# Fitting a minibinder to a Trichoplax MATH domain protein

The surface covered by the binder ran along a helix near the start of the target, a MATH domain-containing protein from Trichoplax, and onto neighboring strands and loops. The helix was charged and polar at one end and rich in leucine and valine at the other, while the loops carried several arginines.

Target sequence: MKIDIERLQEELVETKSNLALVNRLSLANGDFIWEVRNFNACLSDARCNLRDSMYSEAFSTGNPGYKLCVRVNLDGVDDRSRNYLSVYVHLMQGEYDNAMKWPFNRRIKISVLDRNPVRGERRNITDILSPQPNITALQRPKEWKSPQGYGFAKFVSISRLSSRYYLAGDILAIRIRVLS

Starting binder, 69 residues in three helices: MTAEEIRAEFRRVIENHKKRPSEAQLGLIIIIFNLAEEKLELYVEEGKITKEEFKELREEMLRLLEEIQ

Co-folded model of the target and the binder:
Amino acid sequence: MKIDIERLQEELVETKSNLALVNRLSLANGDFIWEVRNFNACLSDARCNLRDSMYSEAFSTGNPGYKLCVRVNLDGVDDRSRNYLSVYVHLMQGEYDNAMKWPFNRRIKISVLDRNPVRGERRNITDILSPQPNITALQRPKEWKSPQGYGFAKFVSISRLSSRYYLAGDILAIRIRVLS
Amino acid sequence: MTAEEIRAEFRRVIENHKKRPSEAQLGLIIIIFNLAEEKLELYVEEGKITKEEFKELREEMLRLLEEIQ
């Protein structure tokens, strides 16, 4: 019992250190990774409507830059997207908004990372979200976080996520890269 | 972070995993590798390191990653 507790505490410290490194590698340049931990429990909650939407922490595209966060729905956003991972980006009110161009007009690369230990066999699931004119979700946010997101209702099926190493360690890793 | 700081941090992550192996950590370490690789590619485009330096750094990080798989 005591040895198991000490081992778990040491593992937690190392996990926090590794997450801090992920943040340092991704922040301030519009390149962000969100780890959705305890995936199977979160999926179960989504299917029962206990946790319909999950939001990441905020990140910036630069300094100066836009402020963004990511939303996922693990069992879609409507009947037509059931059994799909939905991925959306939400604009947030940011410190530099007066100096930024509006509406938001940058492409966004969204990836689900394949964490295959064999380097040459990794196959990320990737798509590019292109801005469209006159989309409310891309306007300068009037609230702390825009209530409307822009993204894919059917980014990838949940059944496809069960293949390869997308859910290794019960973690779904989503990378957002805001392009110029 | 400089390219050398990225290299040093990745080495530390690998050595800590060797001390306390954890299957749950492996996924996170691979994410760290992918981010480090991408940032070093940007450094080549920005002229902070050469393409040859990038190849050497990537090969070192790959060897380290393979040691724990």

All structures and binding effects described here were computed, and none was measured. Each trial made one replacement in the parent, the best design up to that point, and was compared with it.

## Trial 1: Leu28→Gln

Leu28→Gln, in the binder's second helix, was predicted to improve binding greatly. Leucine had rested against target Asn18 and Leu19. Glutamine packed against target Thr15, Asn18 and Glu35, forming hydrogen bonds with the Thr15 backbone and with Asn18 and Glu35. Its amide probably satisfied polar groups that leucine could only cover.

Nearby, binder Gln25 shifted its hydrogen bonding from target Thr15 and Asn18 to Glu14, and binder Ile30 gained contact with target Pro117 and Arg122. This design became the parent.

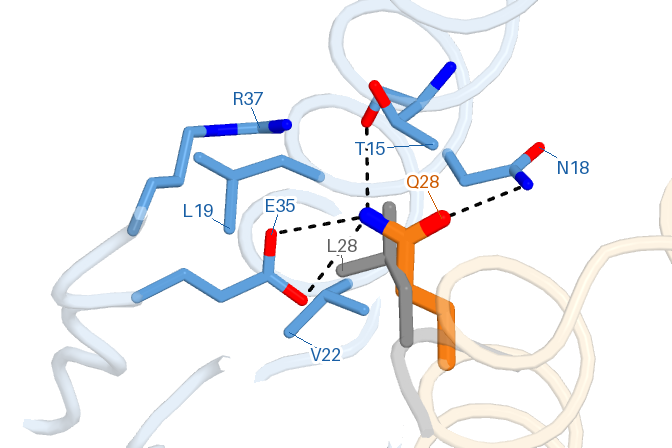
Binder Leu28→Gln, with the old side chain gray, the new one orange, and target Thr15, Asn18, Leu19 and Glu35 among the blue residues. In every panel, a dashed line is a polar contact in that particular model; the description keeps to bonds found in a majority of the models.

## Trial 2: Arg20→Asn

Arg20→Asn, in the loop between the binder's first and second helices, was predicted to improve binding. Arginine had formed salt bridges with target Glu10 and Glu14. Asparagine instead hydrogen-bonded to the backbone and side chain of target Arg7, while binder Asn16 settled against target Glu14. Exposed salt bridges compete with water and restrain a flexible side chain, so a short amide may have been the more economical anchor. The replacement was kept.

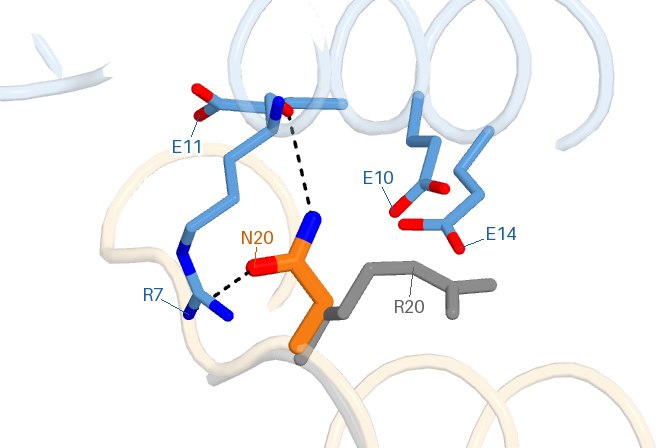
Binder Arg20→Asn with target Arg7, Glu10, Glu11 and Glu14.

## Trial 3: Gly27→Ala

Gly27→Ala, in the second helix, was predicted to impair binding severely. Glycine had only grazed target Arg115, whereas alanine pressed against Arg115 and Ala168. Farther away, binder Glu9 lost its salt bridge with target Arg24. Alanine usually favors a helix, but even a methyl group may have obstructed close approach here. Glycine stayed.

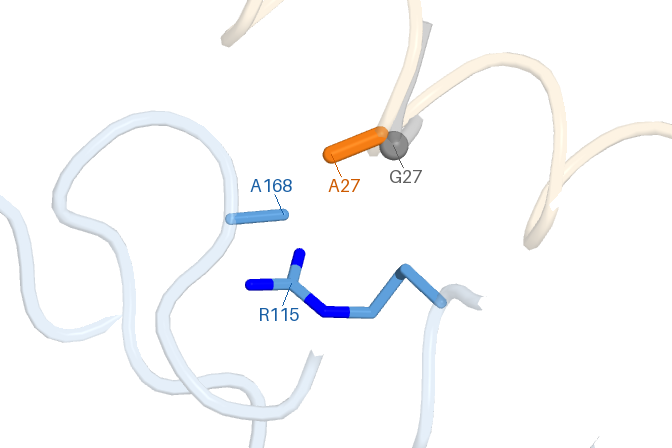
Binder Gly27→Ala with target Arg115 and Ala168.

## Trial 4: Asn34→Asp

Asn34→Asp, also in the second helix, was predicted to improve binding. Asparagine had made only marginal contact with target Arg122, and aspartate formed a salt bridge with it. Adding a complementary charge with almost no change in shape probably accounted for the gain, although binder Gln69 lost contact with target Pro117. Asp34 joined Gln28 and Asn20 in the parent.

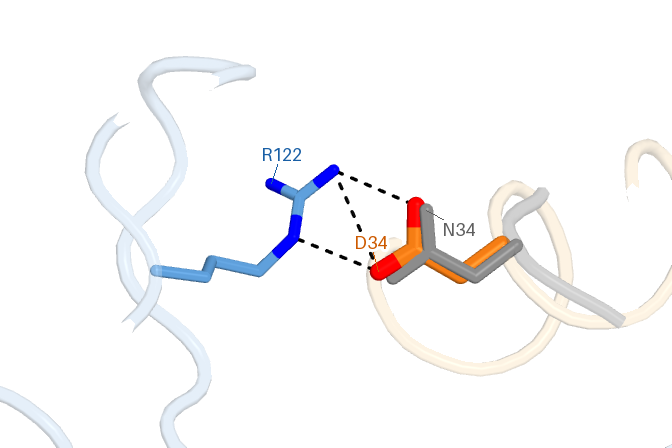
Binder Asn34→Asp beside target Arg122.

## Trial 5: Leu35→Asn

Replacing Leu35 of the second helix with asparagine was predicted to impair binding. Leucine had packed against target Val22, Leu25 and Ile33. Asparagine retained the Leu25 contact and hydrogen-bonded to the Val22 backbone and to Arg175, but binder Ile32 drew away from target Leu25. The new polar contacts, including others elsewhere, apparently could not repay the loss of hydrophobic packing. Leucine was retained.

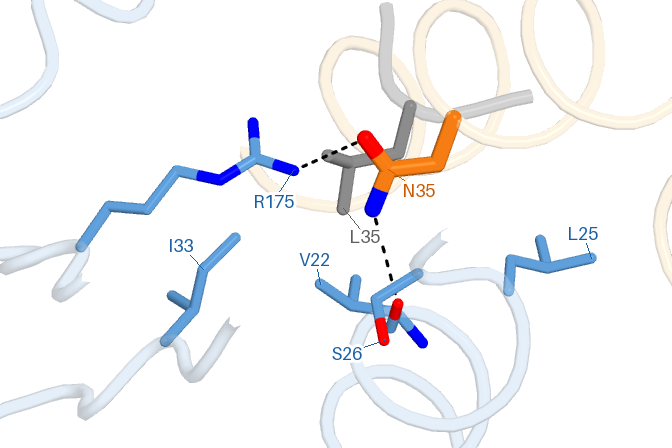
Binder Leu35→Asn with target Val22, Leu25, Ile33 and Arg175.

## Trial 6: Lys39→Phe

Lys39→Phe was predicted to leave binding essentially unchanged. Lysine, late in the second helix, had lain against target Leu25. Phenylalanine did likewise and also reached target Ala28. However, binder Ile32 lost contact with that leucine, and binder Glu38 came near the like-charged target Asp31. Gains and losses may have canceled, and the parent kept lysine.

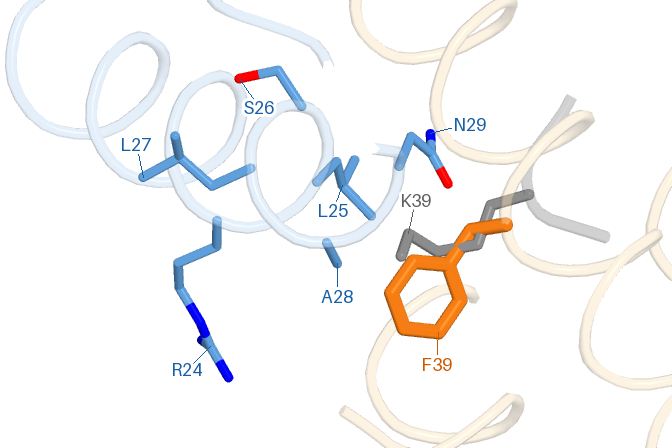
Binder Lys39→Phe with target residues Arg24 through Asn29.

## Trial 7: Val13→Ile

In the first helix, Val13→Ile was predicted to impair binding. Valine had packed against target Asn18, while isoleucine met Leu21 instead. Binder Glu23 also lost its contacts with target Ala168 and Gly169. A hydrophobic partner might seem preferable, but the extra carbon may have disturbed how the binder sat. The replacement was discarded.

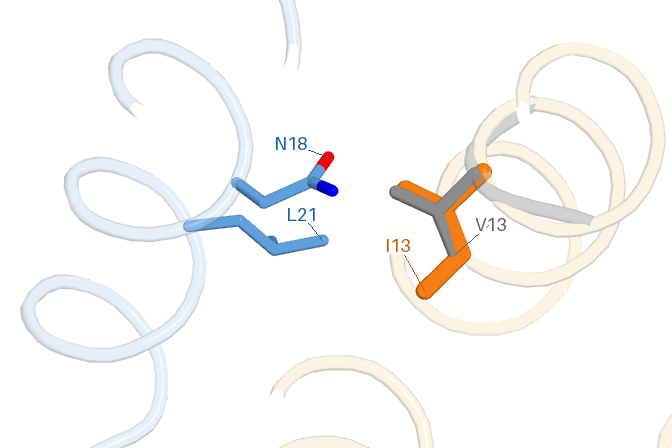
Binder Val13→Ile with target Asn18 and Leu21.

## Trial 8: Ile30→Met

Ile30→Met was predicted to impair binding. From the second helix, isoleucine had touched target Arg115, Pro117 and Arg122, but methionine held only Pro117. The compact, branched side chain probably fitted this loop surface better than a flexible, linear one. Isoleucine remained.

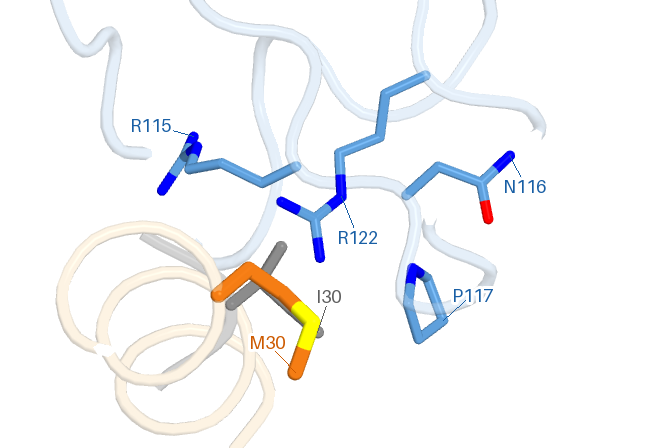
Binder Ile30→Met with target Arg115, Asn116, Pro117 and Arg122.

## Trial 9: Asp34→Phe

Asp34→Phe was predicted to impair binding sharply. The salt bridge with target Arg122 gave way to a glancing contact, and binder Asn20 lost its hydrogen bond to the target Arg7 backbone. Aromatic rings can stack on arginine, but this one showed no such packing. Since aspartate had also outperformed asparagine, negative charge appeared to matter here, and Asp34 was kept.

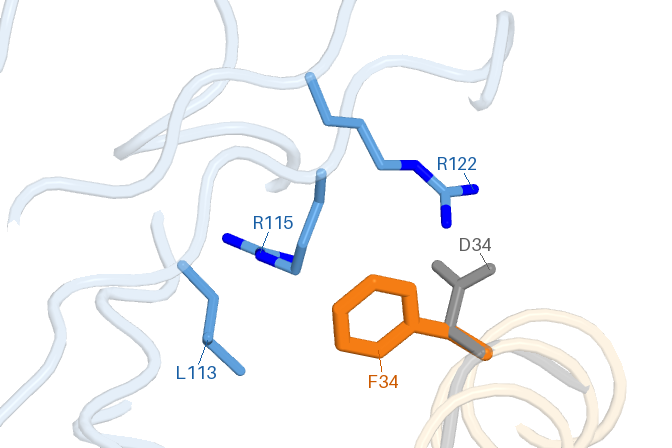
Binder Asp34→Phe, with the old binder laid onto the new pose, near target Leu113, Arg115 and Arg122.

## Trial 10: Ala24→Glu

Early in the second helix, Ala24→Glu was predicted to impair binding. Alanine had lightly brushed target Glu11, Thr15, Gly169 and Ile171. Glutamate packed against Thr15 and Ile171 and formed a salt bridge with target Arg37, but also approached target Glu11 and Glu35. Repulsion from these acids, along with binder Glu23 losing contact with target Ala168 and Gly169, probably outweighed the bridge. Alanine stayed.

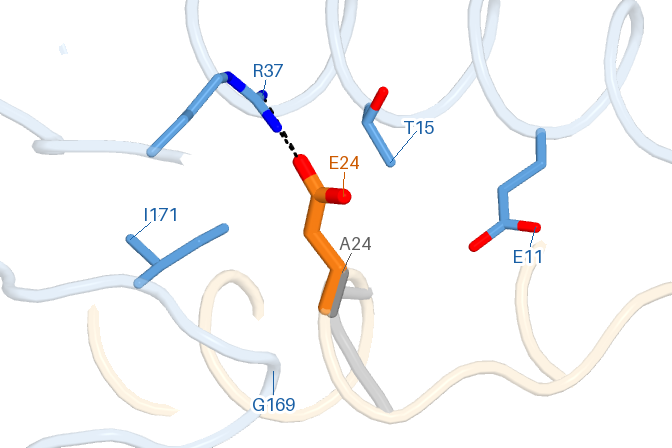
Binder Ala24→Glu with target Glu11, Thr15, Arg37, Gly169 and Ile171.

## Trial 11: Ile31→Arg

Ile31→Arg was predicted to impair binding by a wide margin. In the middle of the second helix, isoleucine had spanned target Val22, Leu113 and Arg115, whereas arginine retained only Val22. Binder Asp34 gained a salt bridge with target Arg119, but binder Glu23 left target Ala168 and Gly169. A long, positive side chain probably suited neither the hydrophobic patch nor the arginine bordering it. The parent was unchanged.

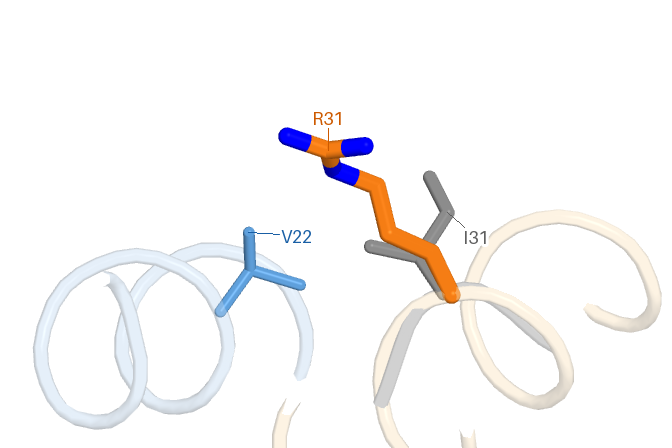
Binder Ile31→Arg, with the old binder laid onto the new pose, beside target Val22.

## Trial 12: Gln25→Gly

Gln25→Gly, in the second helix, was predicted to impair binding. Glutamine had packed against and hydrogen-bonded to target Glu14, while glycine merely skimmed target Asn18. Binder Ser22 also lost its hold on target Glu11, and binder Asn20 its bond to the target Arg7 backbone. Glutamine's reach to Glu14 may have steadied this polar network, and the replacement was dropped.

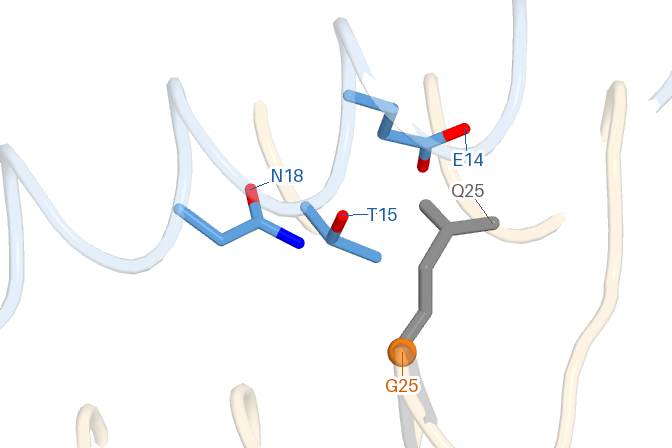
Binder Gln25→Gly with target Glu14, Thr15 and Asn18.

## Trial 13: Ile32→Leu

Exchanging Ile32 for its isomer leucine was predicted to impair binding. Isoleucine, in the second helix, had contacted target Leu21, Val22 and Leu25. Leucine missed Leu25, and binder Arg12 lost its hydrogen bond to target Ser17. With size and hydrophobicity nearly identical, the position of the branch probably made the difference. Isoleucine was retained.

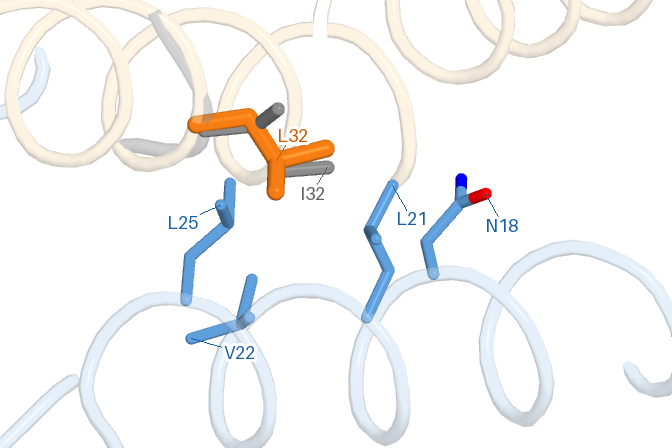
Binder Ile32→Leu with target Asn18, Leu21, Val22 and Leu25.

## Trial 14: Gln25→Asn

Gln25→Asn was predicted to impair binding. The shorter amide hydrogen-bonded to target Thr15 but gave up glutamine's packing and hydrogen bond with Glu14. Binder Gln69 regained contact with target Pro117. Together with the glycine result, this suggested that the position needed enough length to reach Glu14. Glutamine stayed.

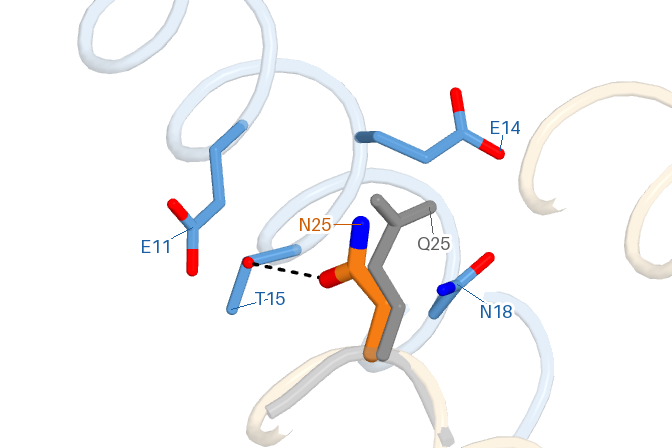
Binder Gln25→Asn with target Glu11, Glu14, Thr15 and Asn18.

## Trial 15: Ala36→His

Ala36→His, in the second helix, was predicted to impair binding. Both side chains touched target Leu25, but with histidine present, Ile6 of the binder's first helix no longer did. The ring may have crowded the group of binder residues sharing that leucine, without finding a new partner. The parent kept alanine.

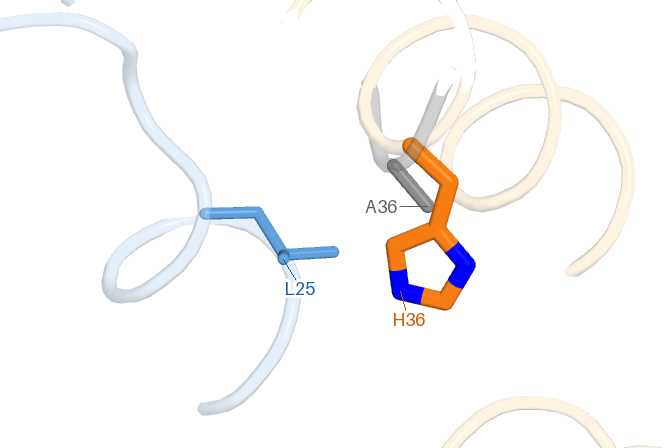
Binder Ala36→His beside target Leu25.

## Trial 16: Val13→Asp

Val13→Asp was predicted to impair binding. Valine's packing against target Asn18 became faint contact with Ser17, Asn18 and Leu21. The hydrogen bonds from binder Asn20 to target Arg7 and from binder Ser22 to target Glu11 also disappeared. Neither aspartate nor isoleucine preserved the packing on Asn18, suggesting that valine's small, nonpolar shape suited the site. Valine remained.

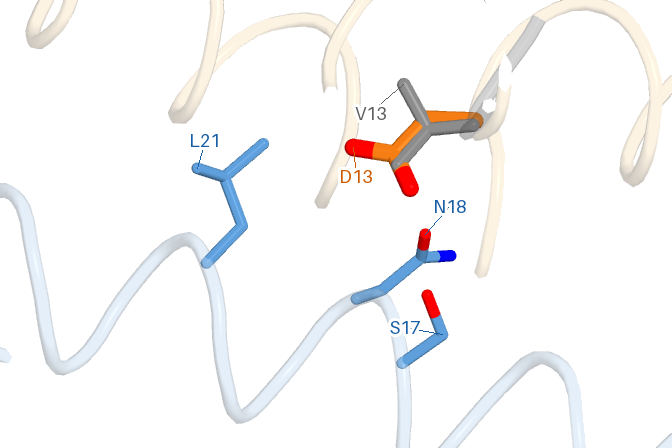
Binder Val13→Asp with target Ser17, Asn18 and Leu21.

## Trial 17: Gly27→Glu

Gly27→Glu was predicted to impair binding greatly. Although glycine had lain near target Arg115, glutamate found no stable partner, and the binder shifted position. Binder Glu23 left target Ala168 and Gly169, and binder Asn20 lost its bond to the target Arg7 backbone. As with alanine, the likely difficulty was too little room for a side chain. Glycine was kept.

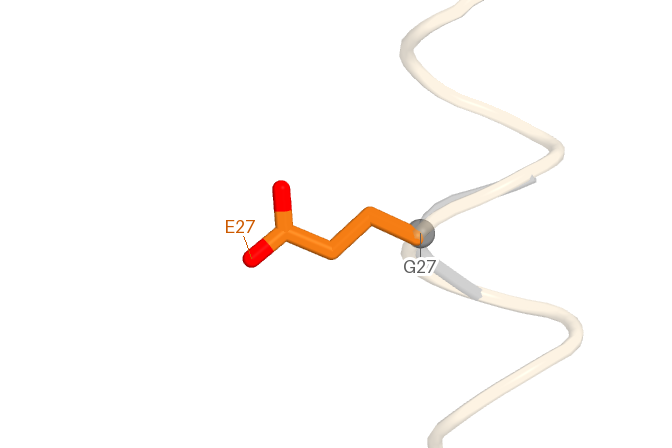
Binder Gly27→Glu, with the old binder laid onto the new pose and no target residue close enough to draw.

## The final design

The best design, reached in trial 4, carried Arg20→Asn + Leu28→Gln + Asn34→Asp. It was predicted to improve binding greatly over the starting design, and its interface was modelled with confidence.

Final binder sequence: MTAEEIRAEFRRVIENHKKNPSEAQLGQIIIIFDLAEEKLELYVEEGKITKEEFKELREEMLRLLEEIQ

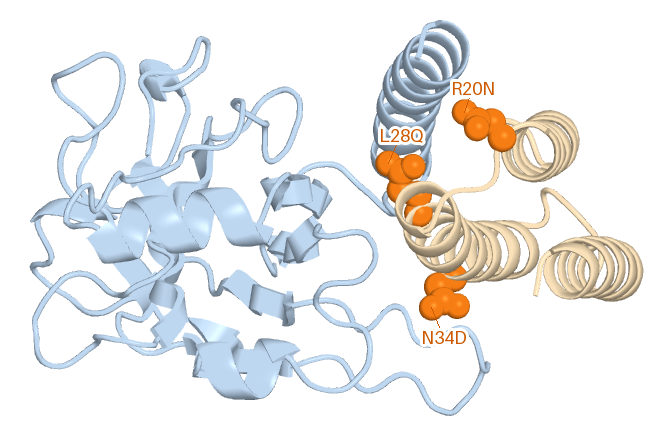
The final complex, with the target pale blue, the binder pale orange and the side chains that differ from the start as orange spheres.

## What this target wants from a binder

The predictions favored a second helix matched to both the polar and hydrophobic parts of the surface. On the polar part, they favored amides of suitable length in the binder: Gln28 for target Thr15, Asn18 and Glu35, Gln25 for target Glu14, and Asn20 in the preceding loop for target Arg7. Binder position 34 did best with a small acid facing target Arg122.

Branched hydrophobic residues carried the packing. Binder Ile31, Ile32 and Leu35 covered the patch around target Val22, with the latter two reaching Leu25. Binder Ile30 fitted the loop around target Pro117, and binder Val13 rested on target Asn18. Lysine and phenylalanine served about equally at binder position 39.

The predictions argued against adding bulk at binder Gly27 or Ala36, placing an acid at binder position 24 near the target's glutamates, and putting polar or charged residues at binder positions 13, 31 or 35. Even similar hydrophobic substitutes fared worse at positions 13, 30 and 32. New hydrogen bonds and salt bridges were favored only where they suited their surroundings and left the neighboring packing largely intact.